# Side-chain preferences of a minibinder against a DUF4926 protein

A valine on a strand gives a hydrophobic foothold in an otherwise acid-rich site on the target, a DUF4926 domain-containing protein from Micromonospora. The binder is a helical miniprotein of 75 residues. All structures are modeled, and every binding outcome is a prediction drawn from them, not a measurement.

Target sequence: MALSLHDVVEIKEALPEENLPAGAVGTVVHVYHRHDRAYEVEFADEDGRTVSSVVLTADKLIELPTSDLQG

Starting binder: MSFRELLERLLRVARSRGSRRARAYAKLLRKALRKVEEARSEEALREFSRSYEEKLGPVFERYVPFRGVWRAYRQ

Folding the sequences together gives this model.
């Protein structure tokens, strides 16, 4: 799975130290190229202020379904 | 249409939807509006808007509810 900048994603498993439950939705704000591609994912409150930002590999993430691009 | 007006209209569209994607985009747009408000010069605003349009334009084209507003802005 190849993710791009500003893709909307959800985490597969909870990140307790970040107070993020499984299924928490965030956006890709950076793409890093190291040994494997890594993605910085920003989770924000309703005002758009960053609550948490974590670097995750694609295997930890699920891209929201393309059906959402209609609605 | 100004860049600020673009963001305000896109935010209005996003807030009228109930999807998780729309909610995520509303958060992005609120953040961008704060950056517009915080810009310290006309040049800083132009640099931000140019960069934002380049990076987010594909998103606004892909997401059908945004498409009309985005295309009207680009004319």
């Amino acid at each position: 799975m190849a993710l791009s900048l500003h893709d909307v994603v959800e985490i597969k498993e909870a990140l307790p130290e970040e107070n993020l439950p499984a299924g928490a939705v965030g956006t890709v704000v950076h793409v890093y190229h190291r040994h494997d591609r890594a993605y910085e994912v920003e989770f924000a409150d309703e005002d758009g202020r960053t609550v948490s930002s974590v670097v995750l590999t694609a295997d930890k993430l699920i891209e929201l379904p393309t059906s959402d691009l209609q609605g | 249409m100004s860049f600020r007006e673009l963001l305000e209209r896109l935010l209005r569209v996003a807030r009228s939807r109930g999807s998780r994607r729309a909610r995520a985009y509303a958060k992005l747009l609120r953040k961008a509006l704060r950056k517009v408000e915080e810009a310290r010069s006309e040049e800083a605003l132009r640099e931000f808007s140019r960069s934002y349009e380049e990076k987010l334009g594909p998103v606004f084209e892909r997401y059908v509810p945004f498409r009309g507003v985005w295309r009207a802005y680009r004319q």

Binder helix 2 lies across that valine, target Val8, and reaches the target loop spanning Asp45 to Thr50. Helix 3 meets the target's N-terminal segment, and helix 4 its C-terminal tail. Each variant is made from and compared with the template, the best design so far.

## Lys27→Arg

Predicted affinity falls sharply with Lys27→Arg. The helix 2 lysine hydrogen-bonds to the backbone of target Ala44 and rests against Asp45, Glu46 and Gly48. Arginine keeps the charge but yields no reliable binding arrangement, suggesting that its broader tip fits this loop poorly.

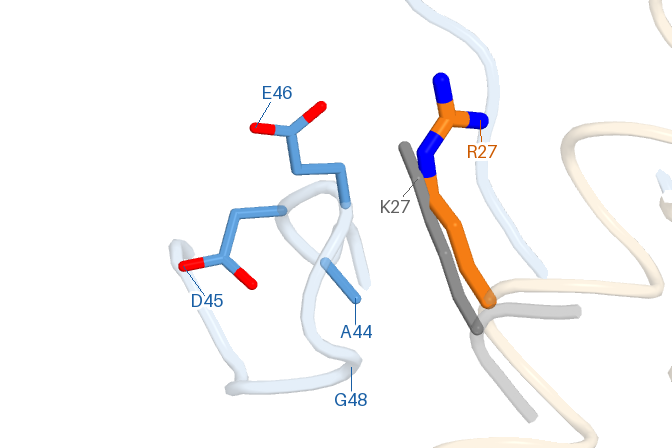
Lys27→Arg, with the old side chain gray, the new one orange, and target Ala44, Asp45, Glu46 and Gly48 blue. Throughout, dashed lines are the polar contacts of just the one model drawn; the discussion ignores those that don't recur across predictions.

## Arg30→Ser

Arg30→Ser leaves predicted affinity about level, and the template stands. Arginine bonds to the backbone of target Glu46 and lies against Asp47, whereas serine only grazes the loop. These contacts appear dispensable.

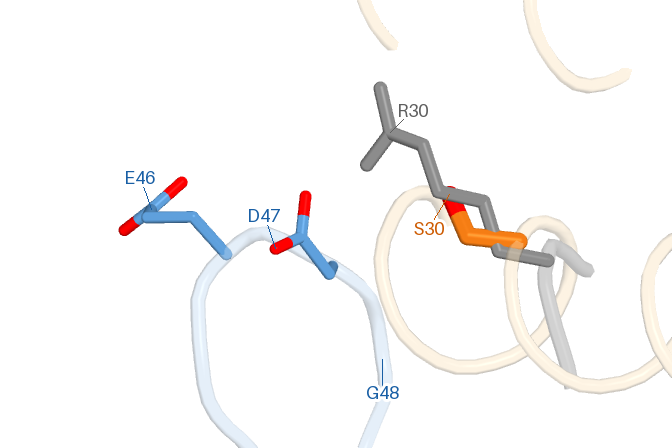
Arg30→Ser beside target Glu46, Asp47 and Gly48.

## Val64→Gly

With Val64→Gly in helix 4, predicted affinity is essentially unchanged, so valine stays. Packing against target Gln70 and nearby contacts with Gly71 disappear. The main-chain hydrogen bond to target Leu69 needs no side chain and survives, which may explain the tolerance.

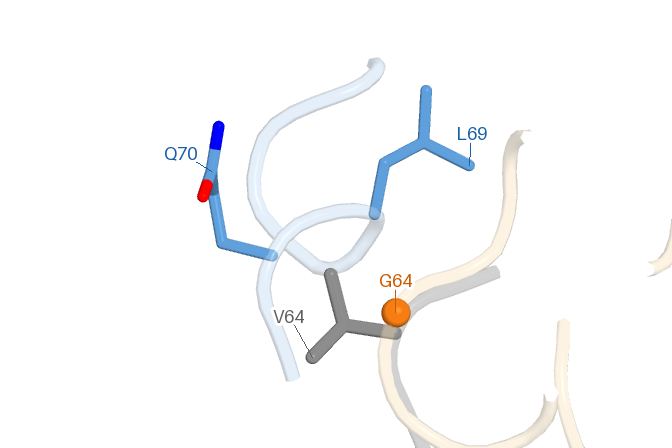
Val64→Gly with target Leu69 and Gln70.

## Ala24→Leu

Ala24→Leu brings a large predicted loss. Alanine's methyl group sits against target Val8, and the leucine variant cannot be placed with confidence. Helix 2 probably passes too close to the strand to admit a bulky side chain.

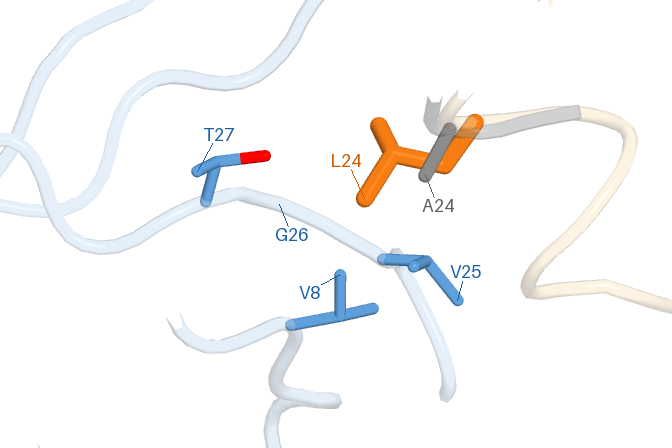
Ala24→Leu facing target Val8, Val25, Gly26 and Thr27.

## Arg34→Ala

For Arg34→Ala, predicted affinity falls steeply. Arginine hydrogen-bonds to the backbone of target Asp47 and Gly48 and lies along Arg49 despite their like charges. Alanine can donate no such side-chain bonds, and the lack of a dependable complex suggests a lost anchor.

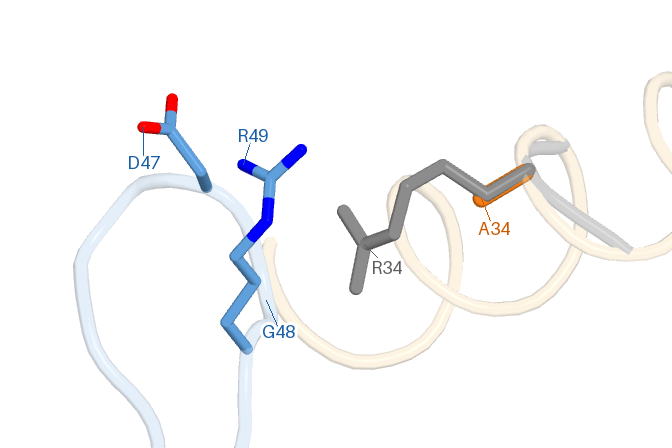
Arg34→Ala, overlaid on the template's pose, near target Asp47, Gly48 and Arg49.

## Leu28→Asn

Leu28→Asn produces a large predicted loss, with no trustworthy binding mode. Leucine only brushes target Thr27, so direct contacts do not explain it. Asparagine, being polar and a poor helix former, may unsettle helix 2.

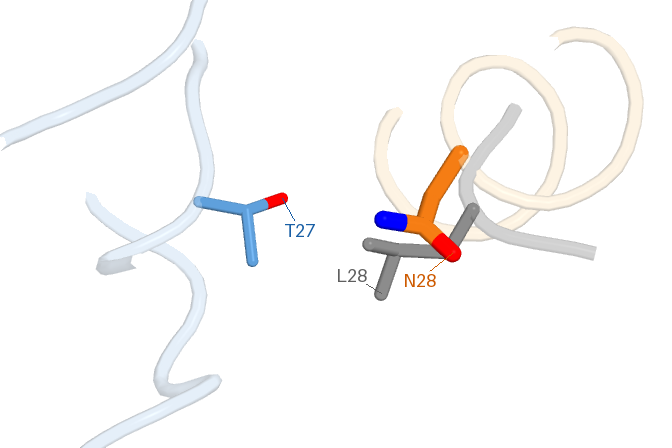
Leu28→Asn next to target Thr27.

## Lys55→Ser

Predicted affinity rises with Lys55→Ser, and this variant becomes the template. Lysine in helix 3 leans on target Leu5, while serine bonds through its backbone to target His6. The binder also trades some contacts for new main-chain bonds to target Asp68 and Gln70, so the smaller residue may let it settle differently.

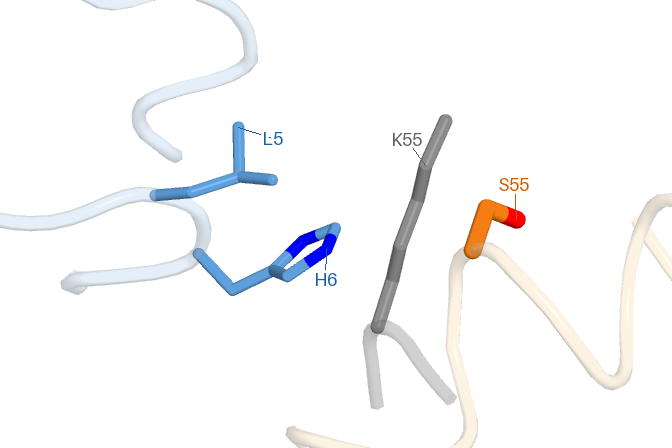
Lys55→Ser beside target Leu5 and His6.

## Arg21→Val

Arg21→Val gives a predicted gain and is carried forward. Arginine, early in helix 2, touches target Val8 and Leu69 and bonds to the backbone of target Leu64 and Pro65. Valine gives up those bonds and nestles among target Val8, Leu64 and Thr66. A compact nonpolar group seems to suit this largely hydrophobic patch.

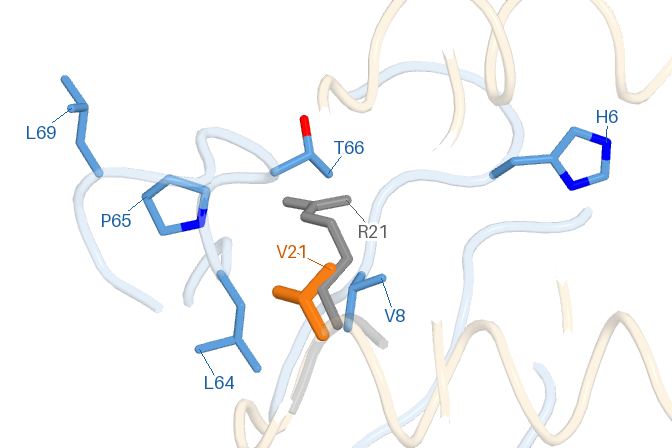
Arg21→Val among target Val8, Leu64, Pro65, Thr66 and Leu69.

## Val21→Met

Predicted affinity falls markedly with Val21→Met. Methionine keeps valine's partners and adds target Leu69, while binder Arg62 loses a bond to target Leu5. The contacts do not account for so large a drop, and neither does length alone, since arginine is accommodated here.

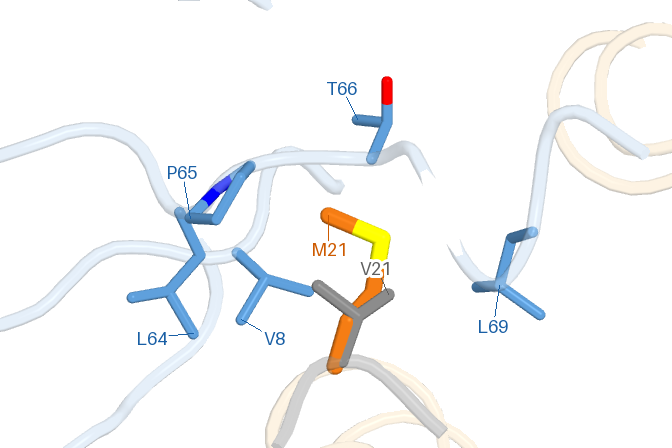
Val21→Met among target Val8, Leu64, Thr66 and Leu69.

## Lys31→Ala

Lys31→Ala makes little difference to predicted affinity and is not adopted. The salt bridge from helix 2 to target Glu42 disappears, and alanine merely skims target Asp47 and Gly48. The ion pair may add little because water competes for both charges.

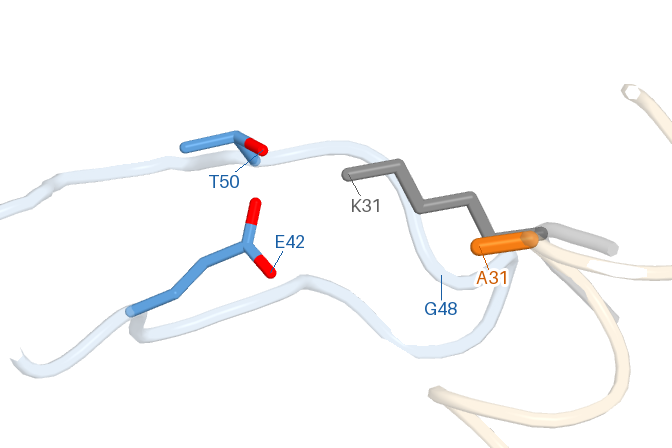
Lys31→Ala near target Glu42, Gly48 and Thr50.

## Arg17→Ile and Arg30→Glu

Together, Arg17→Ile and Arg30→Glu hold predicted affinity roughly steady, leaving the template in place. Binder loop residue 17 exchanges a salt bridge with target Asp68 for packing against Leu69. Glutamate at 30 still touches target Asp47 but loses the salt bridge to it and the bond to Glu46. The mutations could be individually neutral or offset each other.

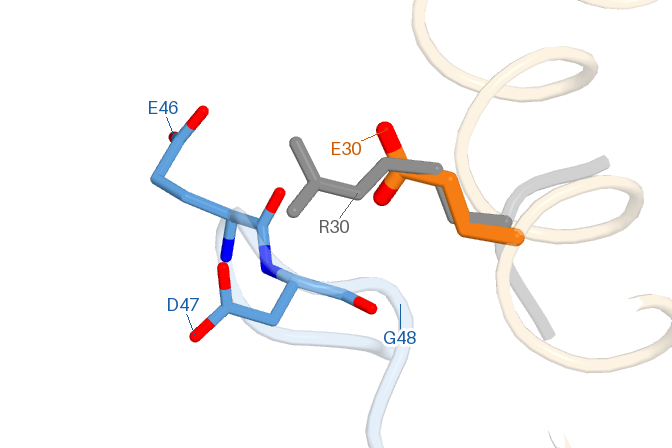
Arg30→Glu beside target Glu46, Asp47 and Gly48.

## Pro65→Ser

Pro65→Ser yields a predicted gain and enters the template. Proline in helix 4 rests on target Asp68, whereas serine contacts target Leu69 and hydrogen-bonds to its backbone. Restoring the amide hydrogen that proline lacks is a plausible cause. Binder Gly18 and Ser19 also gain bonds to target Asp68.

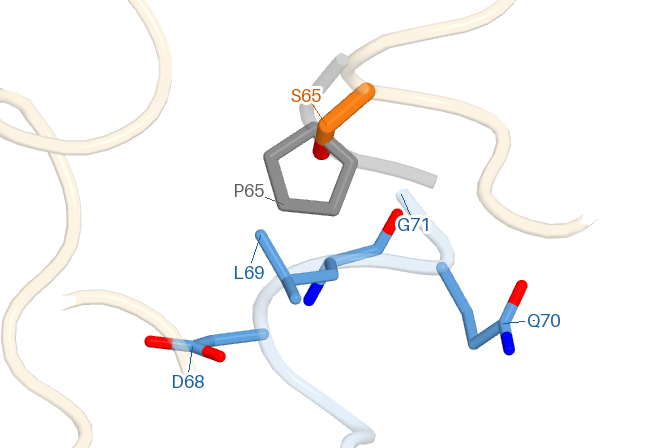
Pro65→Ser along target Asp68, Leu69, Gln70 and Gly71.

## Val21→Gln and Leu56→Gln

Combining Val21→Gln with Leu56→Gln causes a large predicted loss, and no reliable complex emerges. Polar amides replace the valine against target Val8, Leu64 and Thr66 and the helix 3 leucine against target His6. Lost hydrophobic packing is a likely reason, though neither mutation is isolated.

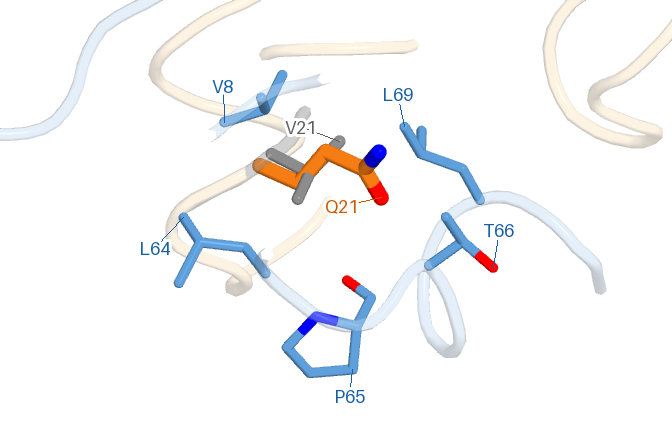
Val21→Gln among target Val8, Leu64, Thr66 and Leu69.

## Arg34→Glu

With Arg34→Glu, predicted affinity falls far below the template's. The bonds to target Asp47 and Gly48 vanish, and glutamate finds no lasting partner, even with target Arg49 nearby. This position appears to need a hydrogen-bond donor more than a countercharge for that arginine.

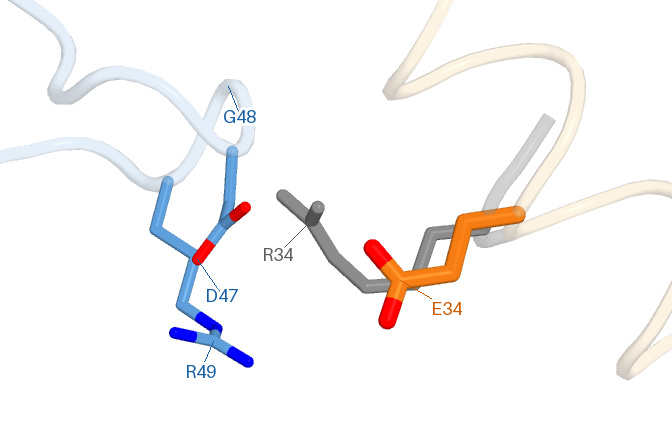
Arg34→Glu near target Asp47, Gly48 and Arg49.

## Lys31→Leu and Arg34→His

The pair Lys31→Leu and Arg34→His incurs a large predicted loss. Leucine touches target Gly48 in place of lysine's polar links to Glu42 and Thr50, and histidine scarcely reaches target Asp47. The earlier single mutations point to position 34, although leucine may contribute.

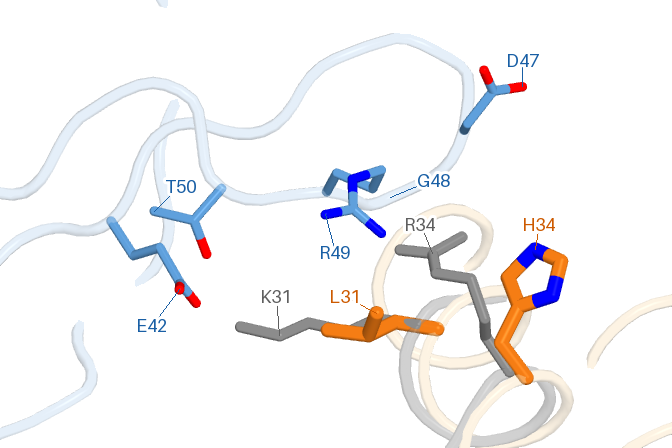
Lys31→Leu and Arg34→His with target Glu42, Asp47, Gly48, Arg49 and Thr50.

## Arg15→Glu and Ser65→Ala

Predicted affinity rises with Arg15→Glu and Ser65→Ala, and both join the template. Alanine keeps the main-chain bond and packing with target Leu69, so serine's hydroxyl seems unnecessary. Position 15 in helix 1 has no persistent target contact in either form. Elsewhere, binder Arg17 gains a bond to target Gly71. The gain cannot be assigned to either mutation alone.

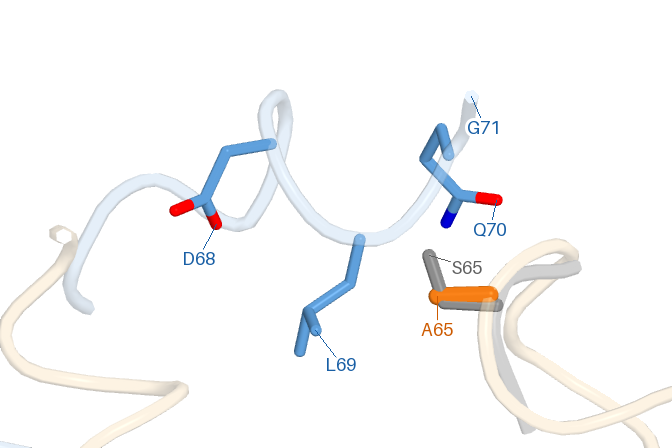
Ser65→Ala along target Asp68, Leu69, Gln70 and Gly71.

## Lys27→Asn

Lys27→Asn results in a predicted loss. Asparagine bonds to the backbone of target Asp45 but gives up lysine's bond to Ala44 and its packing from Ala44 through Glu46. Taken with the arginine variant, this suggests that both reach and a slender shape matter.

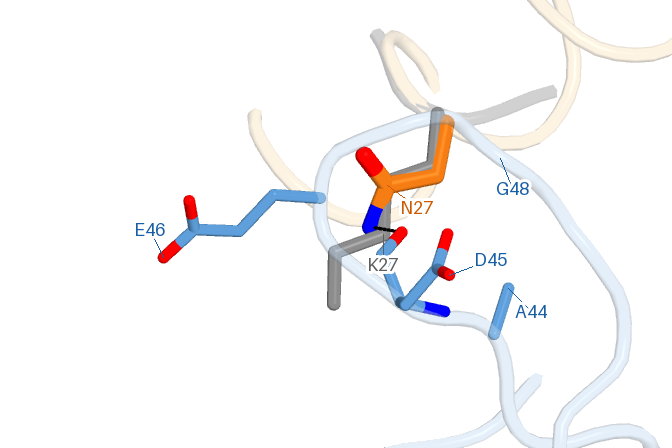
Lys27→Asn beside target Ala44, Asp45, Glu46 and Gly48.

## Ser19→His

Predicted affinity falls with Ser19→His. This loop serine holds target Asp68 through both backbone and side chain. Histidine only rests against it, and binder Gly18 loses its bond too, perhaps because the ring disturbs the loop's close approach.

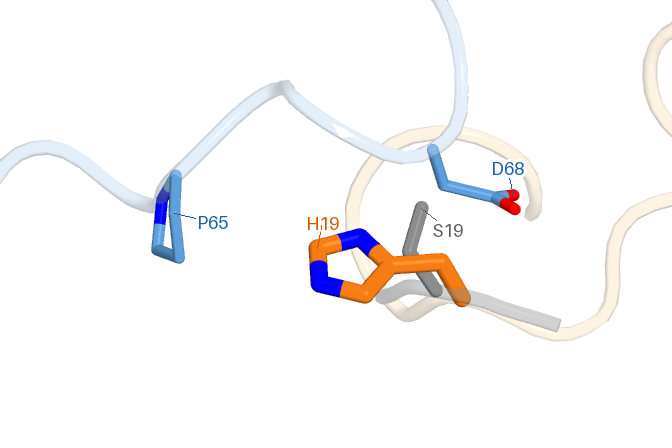
Ser19→His near target Pro65 and Asp68.

## Arg17→Pro

Arg17→Pro leads to a predicted loss. Bonds to the backbone of target Asp68 and Gly71 give way to simple contact with Asp68, and binder Gly18 again loses its bond. Since isoleucine is tolerated in an earlier paired variant, proline's rigid backbone may matter more than the missing charge.

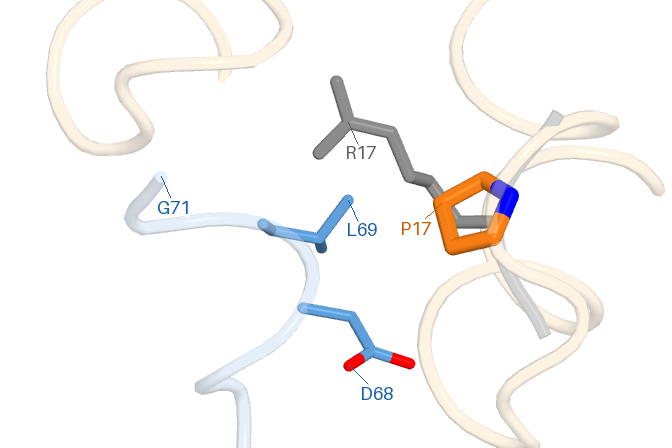
Arg17→Pro near target Asp68, Leu69 and Gly71.

## The resulting design and the target's preferences

The best design carries Arg15→Glu, Arg21→Val, Lys55→Ser and Pro65→Ala. Its predicted affinity is far above the starting binder's, and its interface is modeled with confidence.

Final binder: MSFRELLERLLRVAESRGSRVARAYAKLLRKALRKVEEARSEEALREFSRSYEESLGPVFERYVAFRGVWRAYRQ

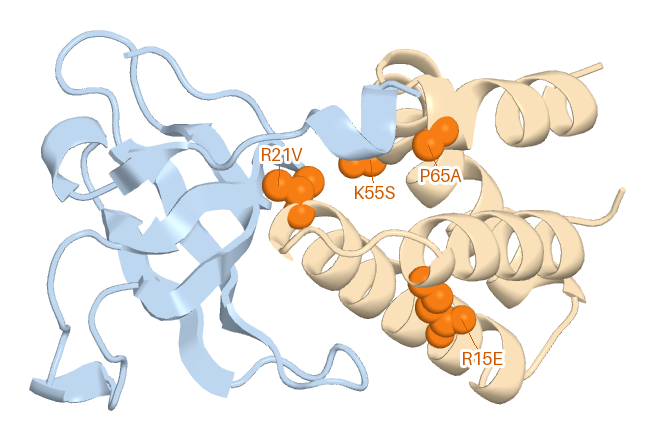
The final complex, with the target pale blue, the binder pale orange, and side chains that differ from the start as orange spheres.

The predictions favor an interface carried largely by binder helix 2. Over target Val8, they prefer a compact hydrophobic valine at binder position 21 and a small alanine at 24, with leucine retained at 28. At the target's acidic loop, they favor binder Lys27 and Arg34, long donors that reach backbone carbonyls. Positions 30 and 31 are more permissive.

Around this core, the models favor serine at binder position 55 by target His6, serine at 19 by target Asp68, and alanine or serine at 65, whose backbone can pair with target Leu69. They disfavor bulk at 19 or 24, methionine at 21, asparagine at 28, and proline at 17 or 65. Every tested replacement of Lys27 or Arg34 is also disfavored, even one that preserves the charge.